# Designing a minibinder against NifQ

The target is nitrogen fixation protein NifQ from Gammaproteobacteria.

Target sequence: MNALIMPPRIRQRYCHWMGLSRGDFNAVYLARMLASVEQGHSVLGETLGLTKTRFQTLIQRYFPEKDKGFQAQLADPLGEADNQNLSAEAIQLTSLLLGYRAQRSNSEYALARIIACACNGRDHLWYDLGLWSRDDLNALLQHNFPELVKANRFNMRWKKFLYRQLCLESDVMMCRSPNCRDCVDYAECFISE

Starting binder sequence: PTLDLTIAQAQQKIDAMEELVAEGTDEFEFVETGIELVRFYKSNLEQGLGGLPDRFLRLLQQTLADVAKAAAEDARRRAAQ

Computed backbone of the complex, before any changes:
Amino acid sequence: MNALIMPPRIRQRYCHWMGLSRGDFNAVYLARMLASVEQGHSVLGETLGLTKTRFQTLIQRYFPEKDKGFQAQLADPLGEADNQNLSAEAIQLTSLLLGYRAQRSNSEYALARIIACACNGRDHLWYDLGLWSRDDLNALLQHNFPELVKANRFNMRWKKFLYRQLCLESDVMMCRSPNCRDCVDYAECFISE
Amino acid sequence: PTLDLTIAQAQQKIDAMEELVAEGTDEFEFVETGIELVRFYKSNLEQGLGGLPDRFLRLLQQTLADVAKAAAEDARRRAAQ
């Protein structure tokens, strides 16, 4: 699946978010993710996997005409409750992405964590993020992490590529096979469901 | 990269960064990411785990340098009030 036909309500919520935006490049993709989360079409929680404070900062930056009454009173399933116990995998994915930052803005720190959180989902990364196509994810990554896109030169599925990079970096001596098939946790590195 | 913090030194950096967040630094995502990275580093020391990848250590070192810069900028803003 390389693109979705979005239900009218998700499109309506997207338009609402874009009406609060001042035209930053990332706002398009953040609005798609927010609209999808609101309608249950993402694995991310209502704060996109960020703490309440980090989420509010992100919204203030990209949607300064924000909806009245919008508050970070949301449950933060991947934020402060999970922040004390973030998985080693999530921290390593975040740090991997940060190494590829375009260095345009500090929003790249939030985006890295959002992407890392969505990697725990069972589907394609763009789908689990609540984006509407793989092209959406490619555009988001090209803008914020351009050297990462360059590194994925064989156009691998994004989760597969990210976990492969962690496997190679975390234990190069253990992953000496050109085929990761021999790695004990290989199947877990490529969980696509 | 030559990042050689003791557990106590790592905790001291976490405490300093938490104070910056509590004092309202404009760099919340940046400083809070620093806290997460140092906590992970400290946890690895406490568990006696093997060394972290060079990529992680370089990122952590750069992040700590950037926090120090933000802290200096914040201190200048306070002095001007």
């Amino acid at each position: 699946m390389n693109a979705l036909i979005m239900p009218p309500r998700i499109r309506q919520r997207y338009c609402h978010w874009m009406g609060l935006s001042r035209g930053d490049f990332n706002a398009v993709y953040l609005a798609r993710m927010l609209a999808s989360v609101e309608q249950g079409h993402s694995v991310l929680g209502e704060t996109l996997g960020l703490t309440k404070t980090r989420f509010q900062t992100l919204i203030q930056r990209y949607f300064p005409e924000k909806d009245k009454g919008f508050q970070a009173q949301l449950a933060d399933p991947l934020g402060e409750a999970d922040n004390q116990n973030l998985s080693a995998e999530a921290i390593q994915l975040t740090s991997l992405l940060l190494g590829y930052r375009a260095q345009r803005s500090n929003s790249e720190y939030a985006l890295a964590r959002i992407i890392a959180c969505a990697c725990n989902g069972r589907d394609h990364l763009w789908y689990d993020l609540g984006l509407w196509s793989r092209d959406d994810l490619n555009a988001l990554l090209q803008h914020n992490f351009p050297e990462l896109v360059k590194a994925n030169r064989f156009n691998m599925r994004w989760k597969k590529f990210l976990y492969r990079q962690l496997c190679l970096e975390s234990d190069v001596m253990m992953c000496r096979s050109p085929n990761c098939r021999d790695c004990v946790d290989y199947a877990e590195c490529f969980i696509s469901e | 990269p030559t990042l050689d913090l003791t557990i106590a030194q790592a905790q001291q950096k976490i405490d300093a960064m938490e104070e910056l967040v509590a004092e309202g630094t404009d760099e919340f995502e940046f400083v809070e990411t620093g806290i997460e990275l140092v906590r992970f580093y400290k946890s690895n020391l406490e568990q006696g785990l093997g060394g972290l990848p060079d990529r992680f250590l370089r990122l952590l070192q750069q992040t700590l340098a950037d926090v120090a810069k933000a802290a200096a900028e914040d201190a200048r803003r306070r002095a001007a009030q």

Every structure and outcome here comes from computational prediction, and binding has not been measured.

## Design 1

Q: Binder F40, in helix 2, rests against target A88, I91 and Q92. What does the swap F40->W do?

A: Predicted affinity is far lower, and the binder can no longer be placed reliably on the target. The broad double ring of tryptophan probably does not fit this site. The starting sequence remains the baseline, the design on which the next swap is made.

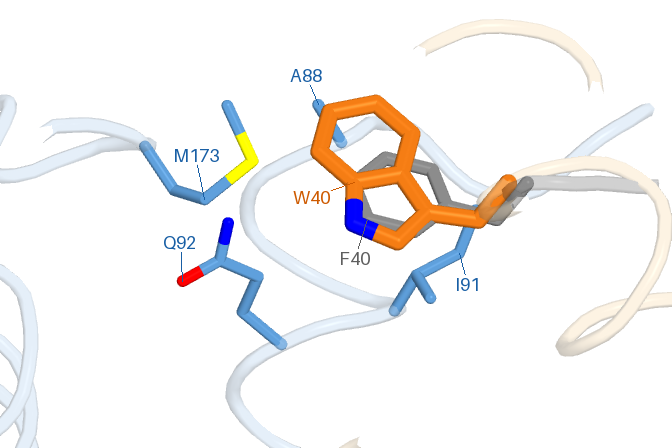
F40->W with the old side chain in gray, the new one in orange, and target A88, I91, Q92 and M173 in blue. Only one of the repeated predictions is pictured each time, with dashes for its possible hydrogen bonds; a bond that most other predictions lack is treated as absent in the text.

## Design 2

Q: Binder F28, at the start of helix 2, touches target T53. How does F28->P compare?

A: It scores above the baseline and is carried forward. Proline touches target T57 as well as T53, and binder E32 gains contact with target T51. Proline often suits a helix's first turn, and its compact ring may let this end settle against the target.

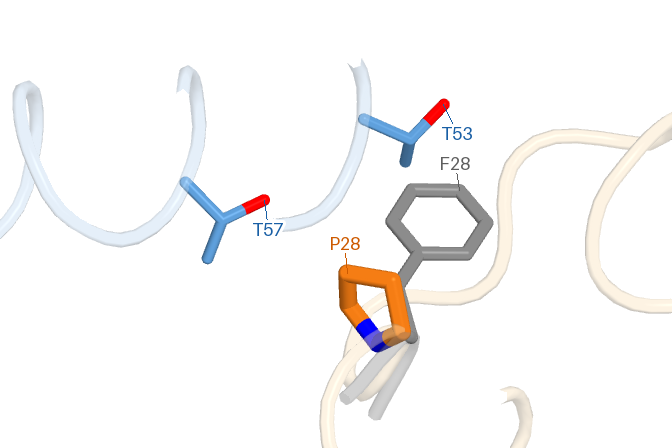
F28->P beside target T53 and T57.

## Design 3

Q: Binder E29, in helix 2, lies against target T57. What follows from E29->N?

A: The swap is computed to be favorable and joins the baseline. Asparagine hydrogen bonds to the backbone and side chain of target R54 and nestles against R54 and A110. Binder P28 now reaches R54 too, while binder E32 loses target T51. The shorter amide, which can both donate and accept hydrogen bonds, likely matches this site better than glutamate.

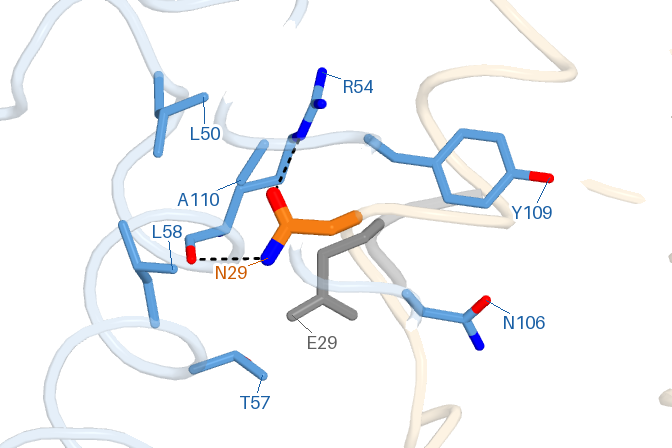
E29->N among target residues including R54, T57 and A110.

## Design 4

Q: Binder F30, in helix 2, contacts target N106 and Y109. What is the effect of F30->I?

A: Predicted affinity is higher, making this the new baseline. Isoleucine keeps both contacts. Binder E32 regains target T51, and binder D66 forms a salt bridge with target R101 and a hydrogen bond to Y109. A smaller hydrophobic side chain may allow these other parts of the interface to close up.

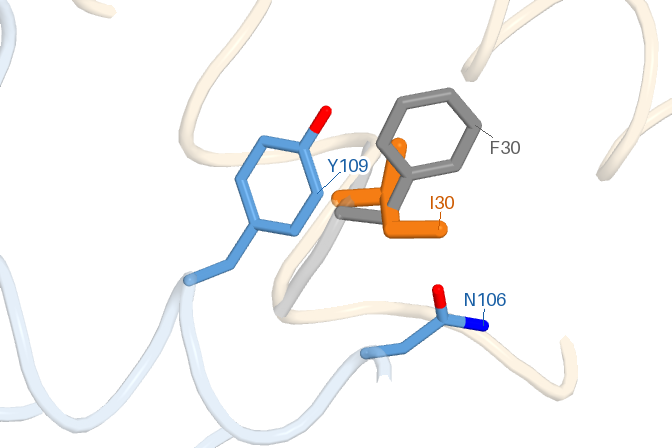
F30->I next to target N106 and Y109.

## Design 5

Q: Binder D66, in helix 3, forms a salt bridge with target R101 and both touches and hydrogen bonds to target Y109. How does D66->N fare?

A: It is predicted to destabilize the complex severely, so D66 stays. Asparagine holds no lasting contact, and the binder shifts. The two side chains are similar in size, which suggests that the carboxylate matters, although this swap cannot separate the roles of its partners.

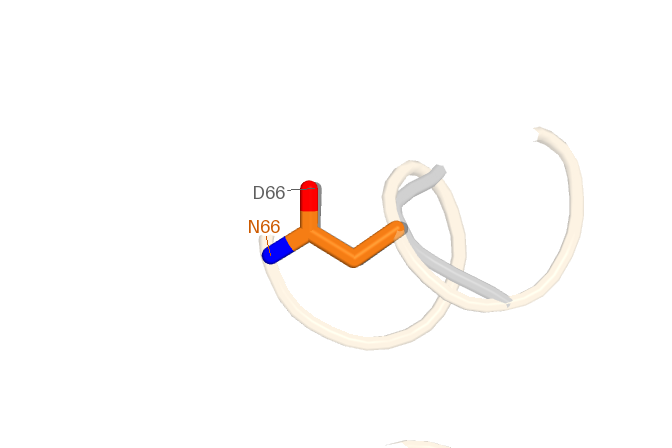
D66->N, with the earlier binder superimposed on the new pose.

## Design 6

Q: Binder I30 sits against target N106 and Y109. What happens with I30->M?

A: Predicted affinity is about the same, and the baseline keeps I30. Methionine touches only Y109, and binder D66 loses its salt bridge to target R101. Hydrophobic contact with Y109 may be enough here, and that salt bridge appears dispensable in this setting.

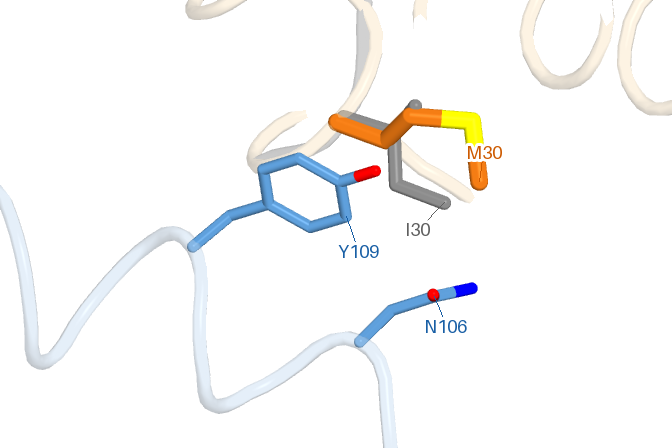
I30->M alongside target N106 and Y109.

## Design 7

Q: Binder P28 meets target T53, R54 and T57. Where does P28->W rank?

A: Far below the baseline, so proline remains. Tryptophan contacts only T53. Binder N29 loses its hydrogen bond to the backbone of target R54, and binder E32 loses target T51. Since phenylalanine also scores below proline, a bulky ring probably keeps this end of the helix from seating closely.

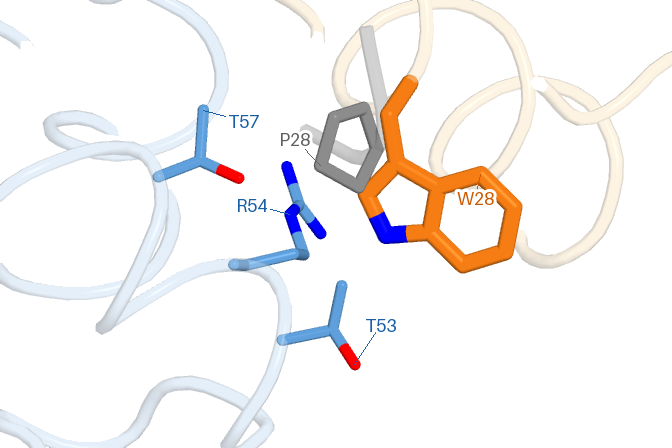
P28->W near target T53, R54 and T57.

## Design 8

Q: Binder I30 touches target N106 and Y109. What comes of exchanging it for its isomer, I30->L?

A: The design scores level with the baseline and is not adopted. Leucine preserves both contacts, though the salt bridge between binder D66 and target R101 disappears again. The exact branching of this hydrophobic side chain seems to matter little.

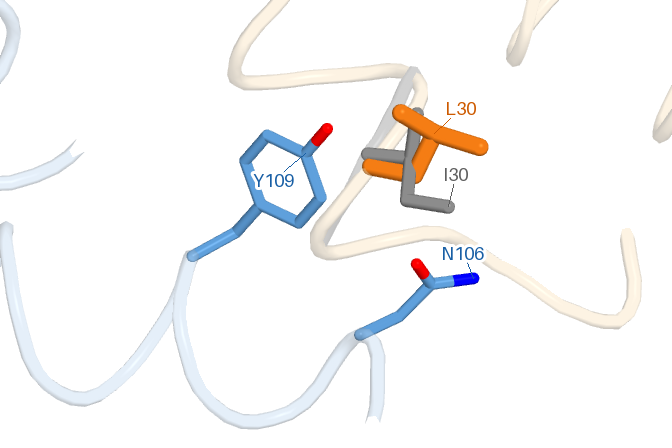
I30->L with target N106 and Y109.

## Design 9

Q: Binder P53, in the loop before helix 3, only grazes target E169. What does P53->S do?

A: The swap is computed to be neutral, and P53 stays. Serine rests against E169 and hydrogen bonds to it. That bond may merely replace one with water, or be offset by a more flexible loop.

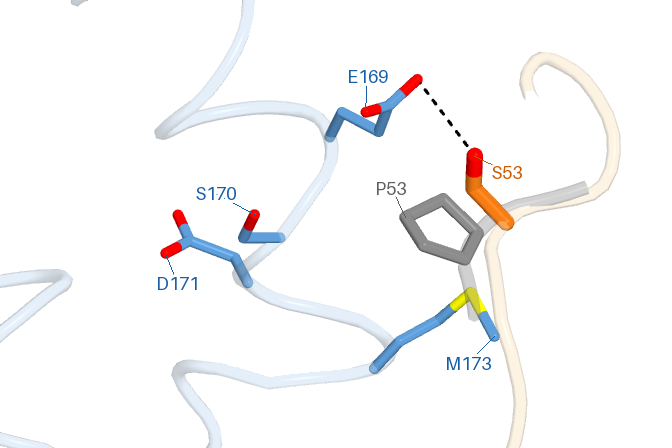
P53->S near target E169, S170, D171 and M173.

## Design 10

Q: Binder L59, in helix 3, lies against target S95 and L98. How does L59->Y compare?

A: Predicted affinity is much lower, and the swap is dropped. The binder adopts a different pose, with tyrosine touching target L98, R101 and Q103 and hydrogen bonding to R101. The long, rigid side chain probably cannot fit where leucine sits.

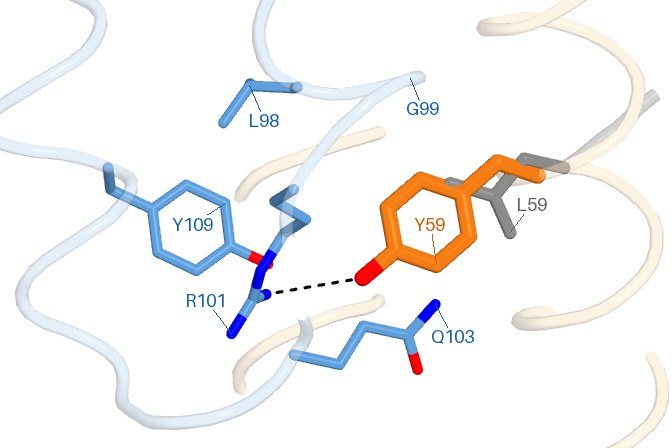
L59->Y with target L98, G99, R101, Q103 and Y109, the earlier binder overlaid on the new pose.

## Design 11

Q: With binder L59 still against target S95 and L98, what is the effect of L59->F?

A: It is computed to be strongly unfavorable, so leucine remains. The binder shifts, and phenylalanine touches only target R101. Binder F40 loses target A88, and binder R55 loses its hydrogen bond to S95. Both aromatic swaps fare badly, which points to the ring itself as the likely obstacle.

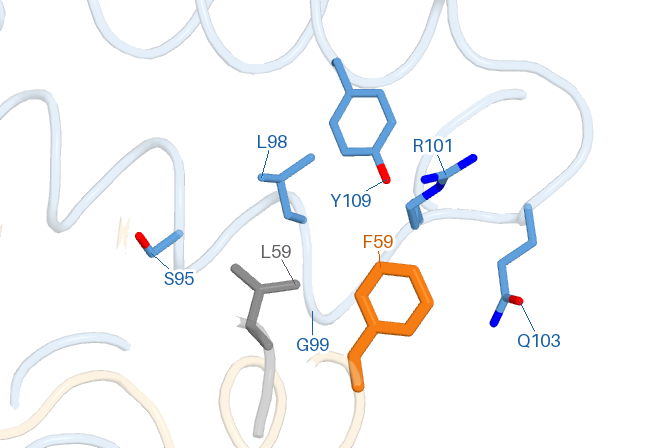
L59->F among target residues including S95, L98 and R101.

## Design 12

Q: Binder L52 is a loop residue with no consistent target contact. What follows from L52->M?

A: Predicted affinity hardly moves, and the baseline stands. Methionine does not engage the target either, so the swap probably leaves the interface undisturbed.

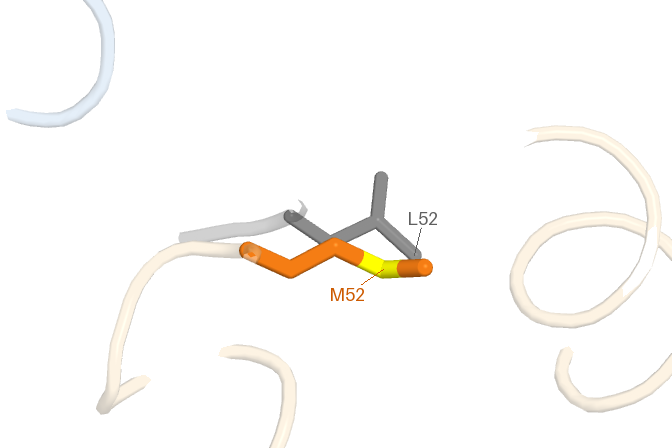
L52->M, with no target residue close enough to show.

## Design 13

Q: Binder F40 contacts target A88, I91 and Q92. How does F40->Y fare?

A: It scores on a par with the baseline, which retains F40. Tyrosine keeps those contacts and hydrogen bonds to Q92. Binder R55 also bonds to Q92, and binder P53 settles against target E169, without evident benefit. The site seems to accept a single six-membered ring, with or without a hydroxyl.

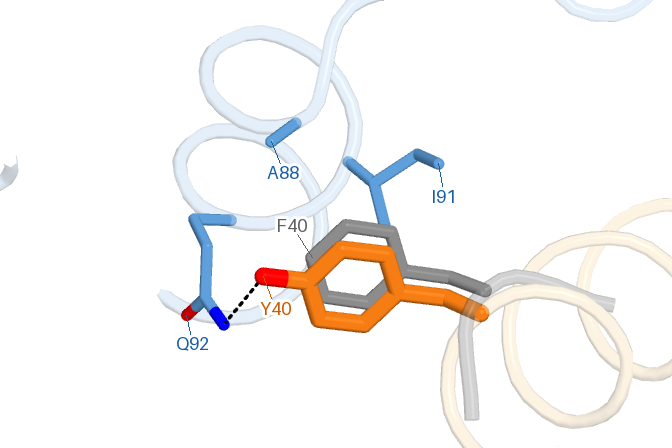
F40->Y beside target A88, I91 and Q92.

## Design 14

Q: Binder L37, in helix 2, lightly brushes target I91 and S95. What happens with L37->T?

A: The predicted stability of the complex is essentially unchanged, and L37 stays. The smaller, more polar threonine makes no persistent target contact, suggesting that leucine's glancing touch contributes little.

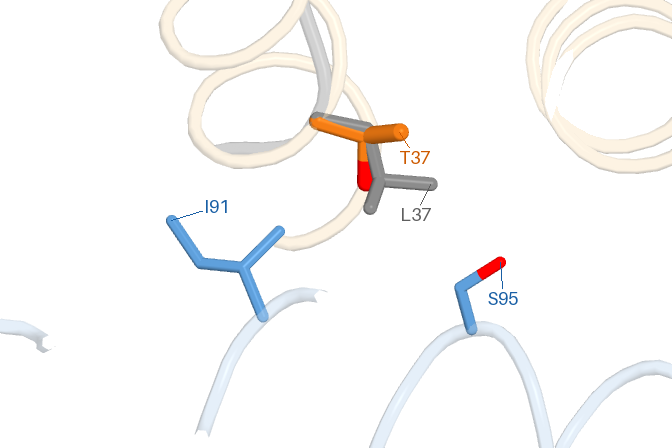
L37->T near target I91 and S95.

## Design 15

Q: Binder E27, in the loop before helix 2, hydrogen bonds to target N106. What does E27->Q do?

A: The computed effect is negligible, so the baseline keeps E27. Glutamine also hydrogen bonds to N106, and this uncharged partner apparently has no need for a negative charge opposite it.

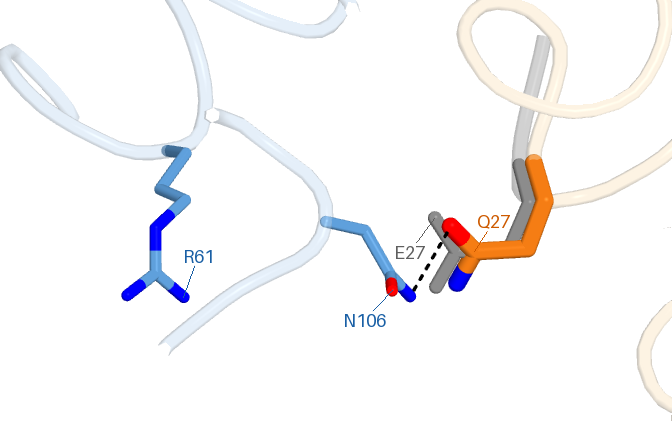
E27->Q with target R61 and N106.

## Design 16

Q: Binder E36, in helix 2, forms salt bridges with target R54 and R113. How does E36->W compare?

A: The swap is predicted to destabilize the complex greatly and is set aside. Tryptophan lies against target R54, L86 and R113 and hydrogen bonds to the backbone of target N83. The binder shifts, and its E32 loses target T51. Removing the negative charge beside these arginines while adding bulk likely outweighs the new contacts.

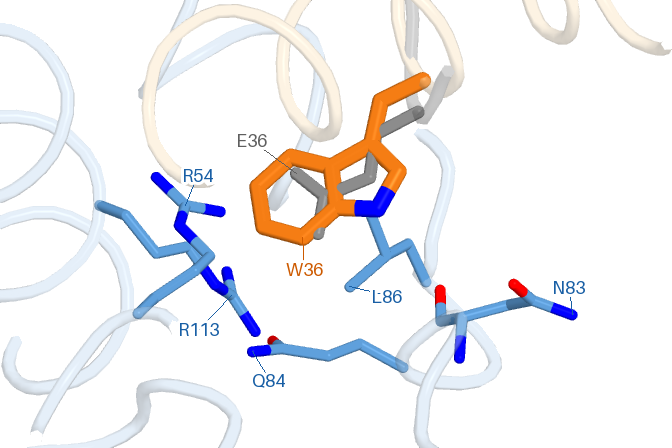
E36->W among target R54, N83, Q84, L86 and R113.

## Design 17

Q: Binder I30 rests on target N106 and Y109. What is the effect of I30->S?

A: The design scores far below the baseline, and isoleucine stays. Serine finds no stable contact, and the binder sits differently on the target. This small polar side chain probably cannot supply the hydrophobic surface that isoleucine, leucine and methionine offer Y109.

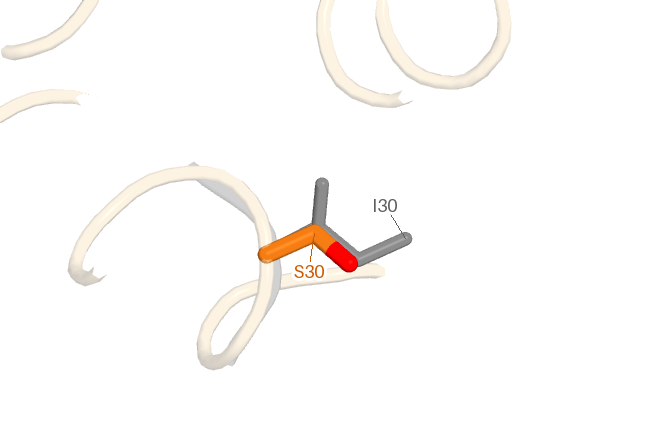
I30->S, with the earlier binder aligned to the new pose.

## Design 18

Q: Binder E36 pairs with target R54 and R113. What follows from shortening it, E36->D?

A: Predicted affinity is comparable, and E36 is retained. Aspartate keeps the salt bridge to R113 but loses the one to R54. A negative charge within reach of R113 may therefore be sufficient.

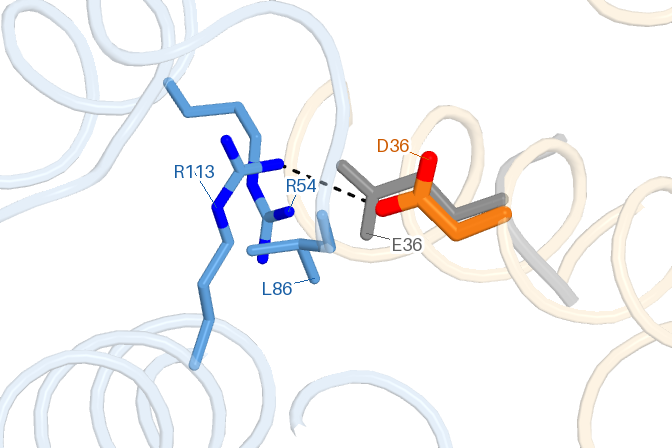
E36->D beside target R54, L86 and R113.

## The resulting binder

The best design overall combines F28->P, E29->N and F30->I. It scores far above the starting binder, and its interface is predicted with confidence.

Final binder sequence: PTLDLTIAQAQQKIDAMEELVAEGTDEPNIVETGIELVRFYKSNLEQGLGGLPDRFLRLLQQTLADVAKAAAEDARRRAAQ

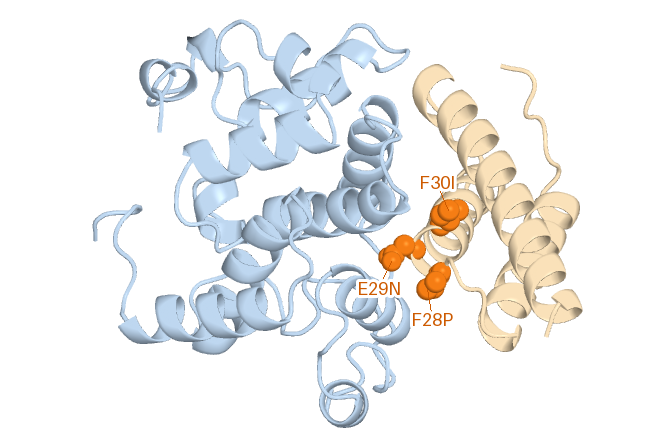
The whole final complex, with the target in pale blue, the binder in pale orange and the swapped side chains as orange spheres.

## What this target wants from a binder

At the start of binder helix 2, the predictions favor close-fitting side chains. Proline at 28 lies against target T53, R54 and T57, and asparagine at 29 hydrogen bonds to target R54. Binder position 30 does best with a nonaromatic hydrophobic residue against target Y109, whether isoleucine, leucine or methionine.

Further along the binder, they favor glutamate or aspartate at 36 near target R113, and phenylalanine or tyrosine at 40 against target A88, I91 and Q92. In helix 3, they favor leucine at 59 against target S95 and L98, and aspartate at 66 near target Y109 and R101, though its salt bridge can lapse without evident cost. Binder E32, T33, R55 and F56 also contact the target, but their preferences are untested.

The swaps to avoid, according to the predictions, are aromatic rings at binder positions 28 and 59, tryptophan at 36 or 40, serine at 30 and asparagine at 66. Phenylalanine at 30 and glutamate at 29 are also less favorable. The swaps tried at 27, 37, 52 and 53 change little, and an added hydrogen bond does not by itself ensure higher predicted affinity.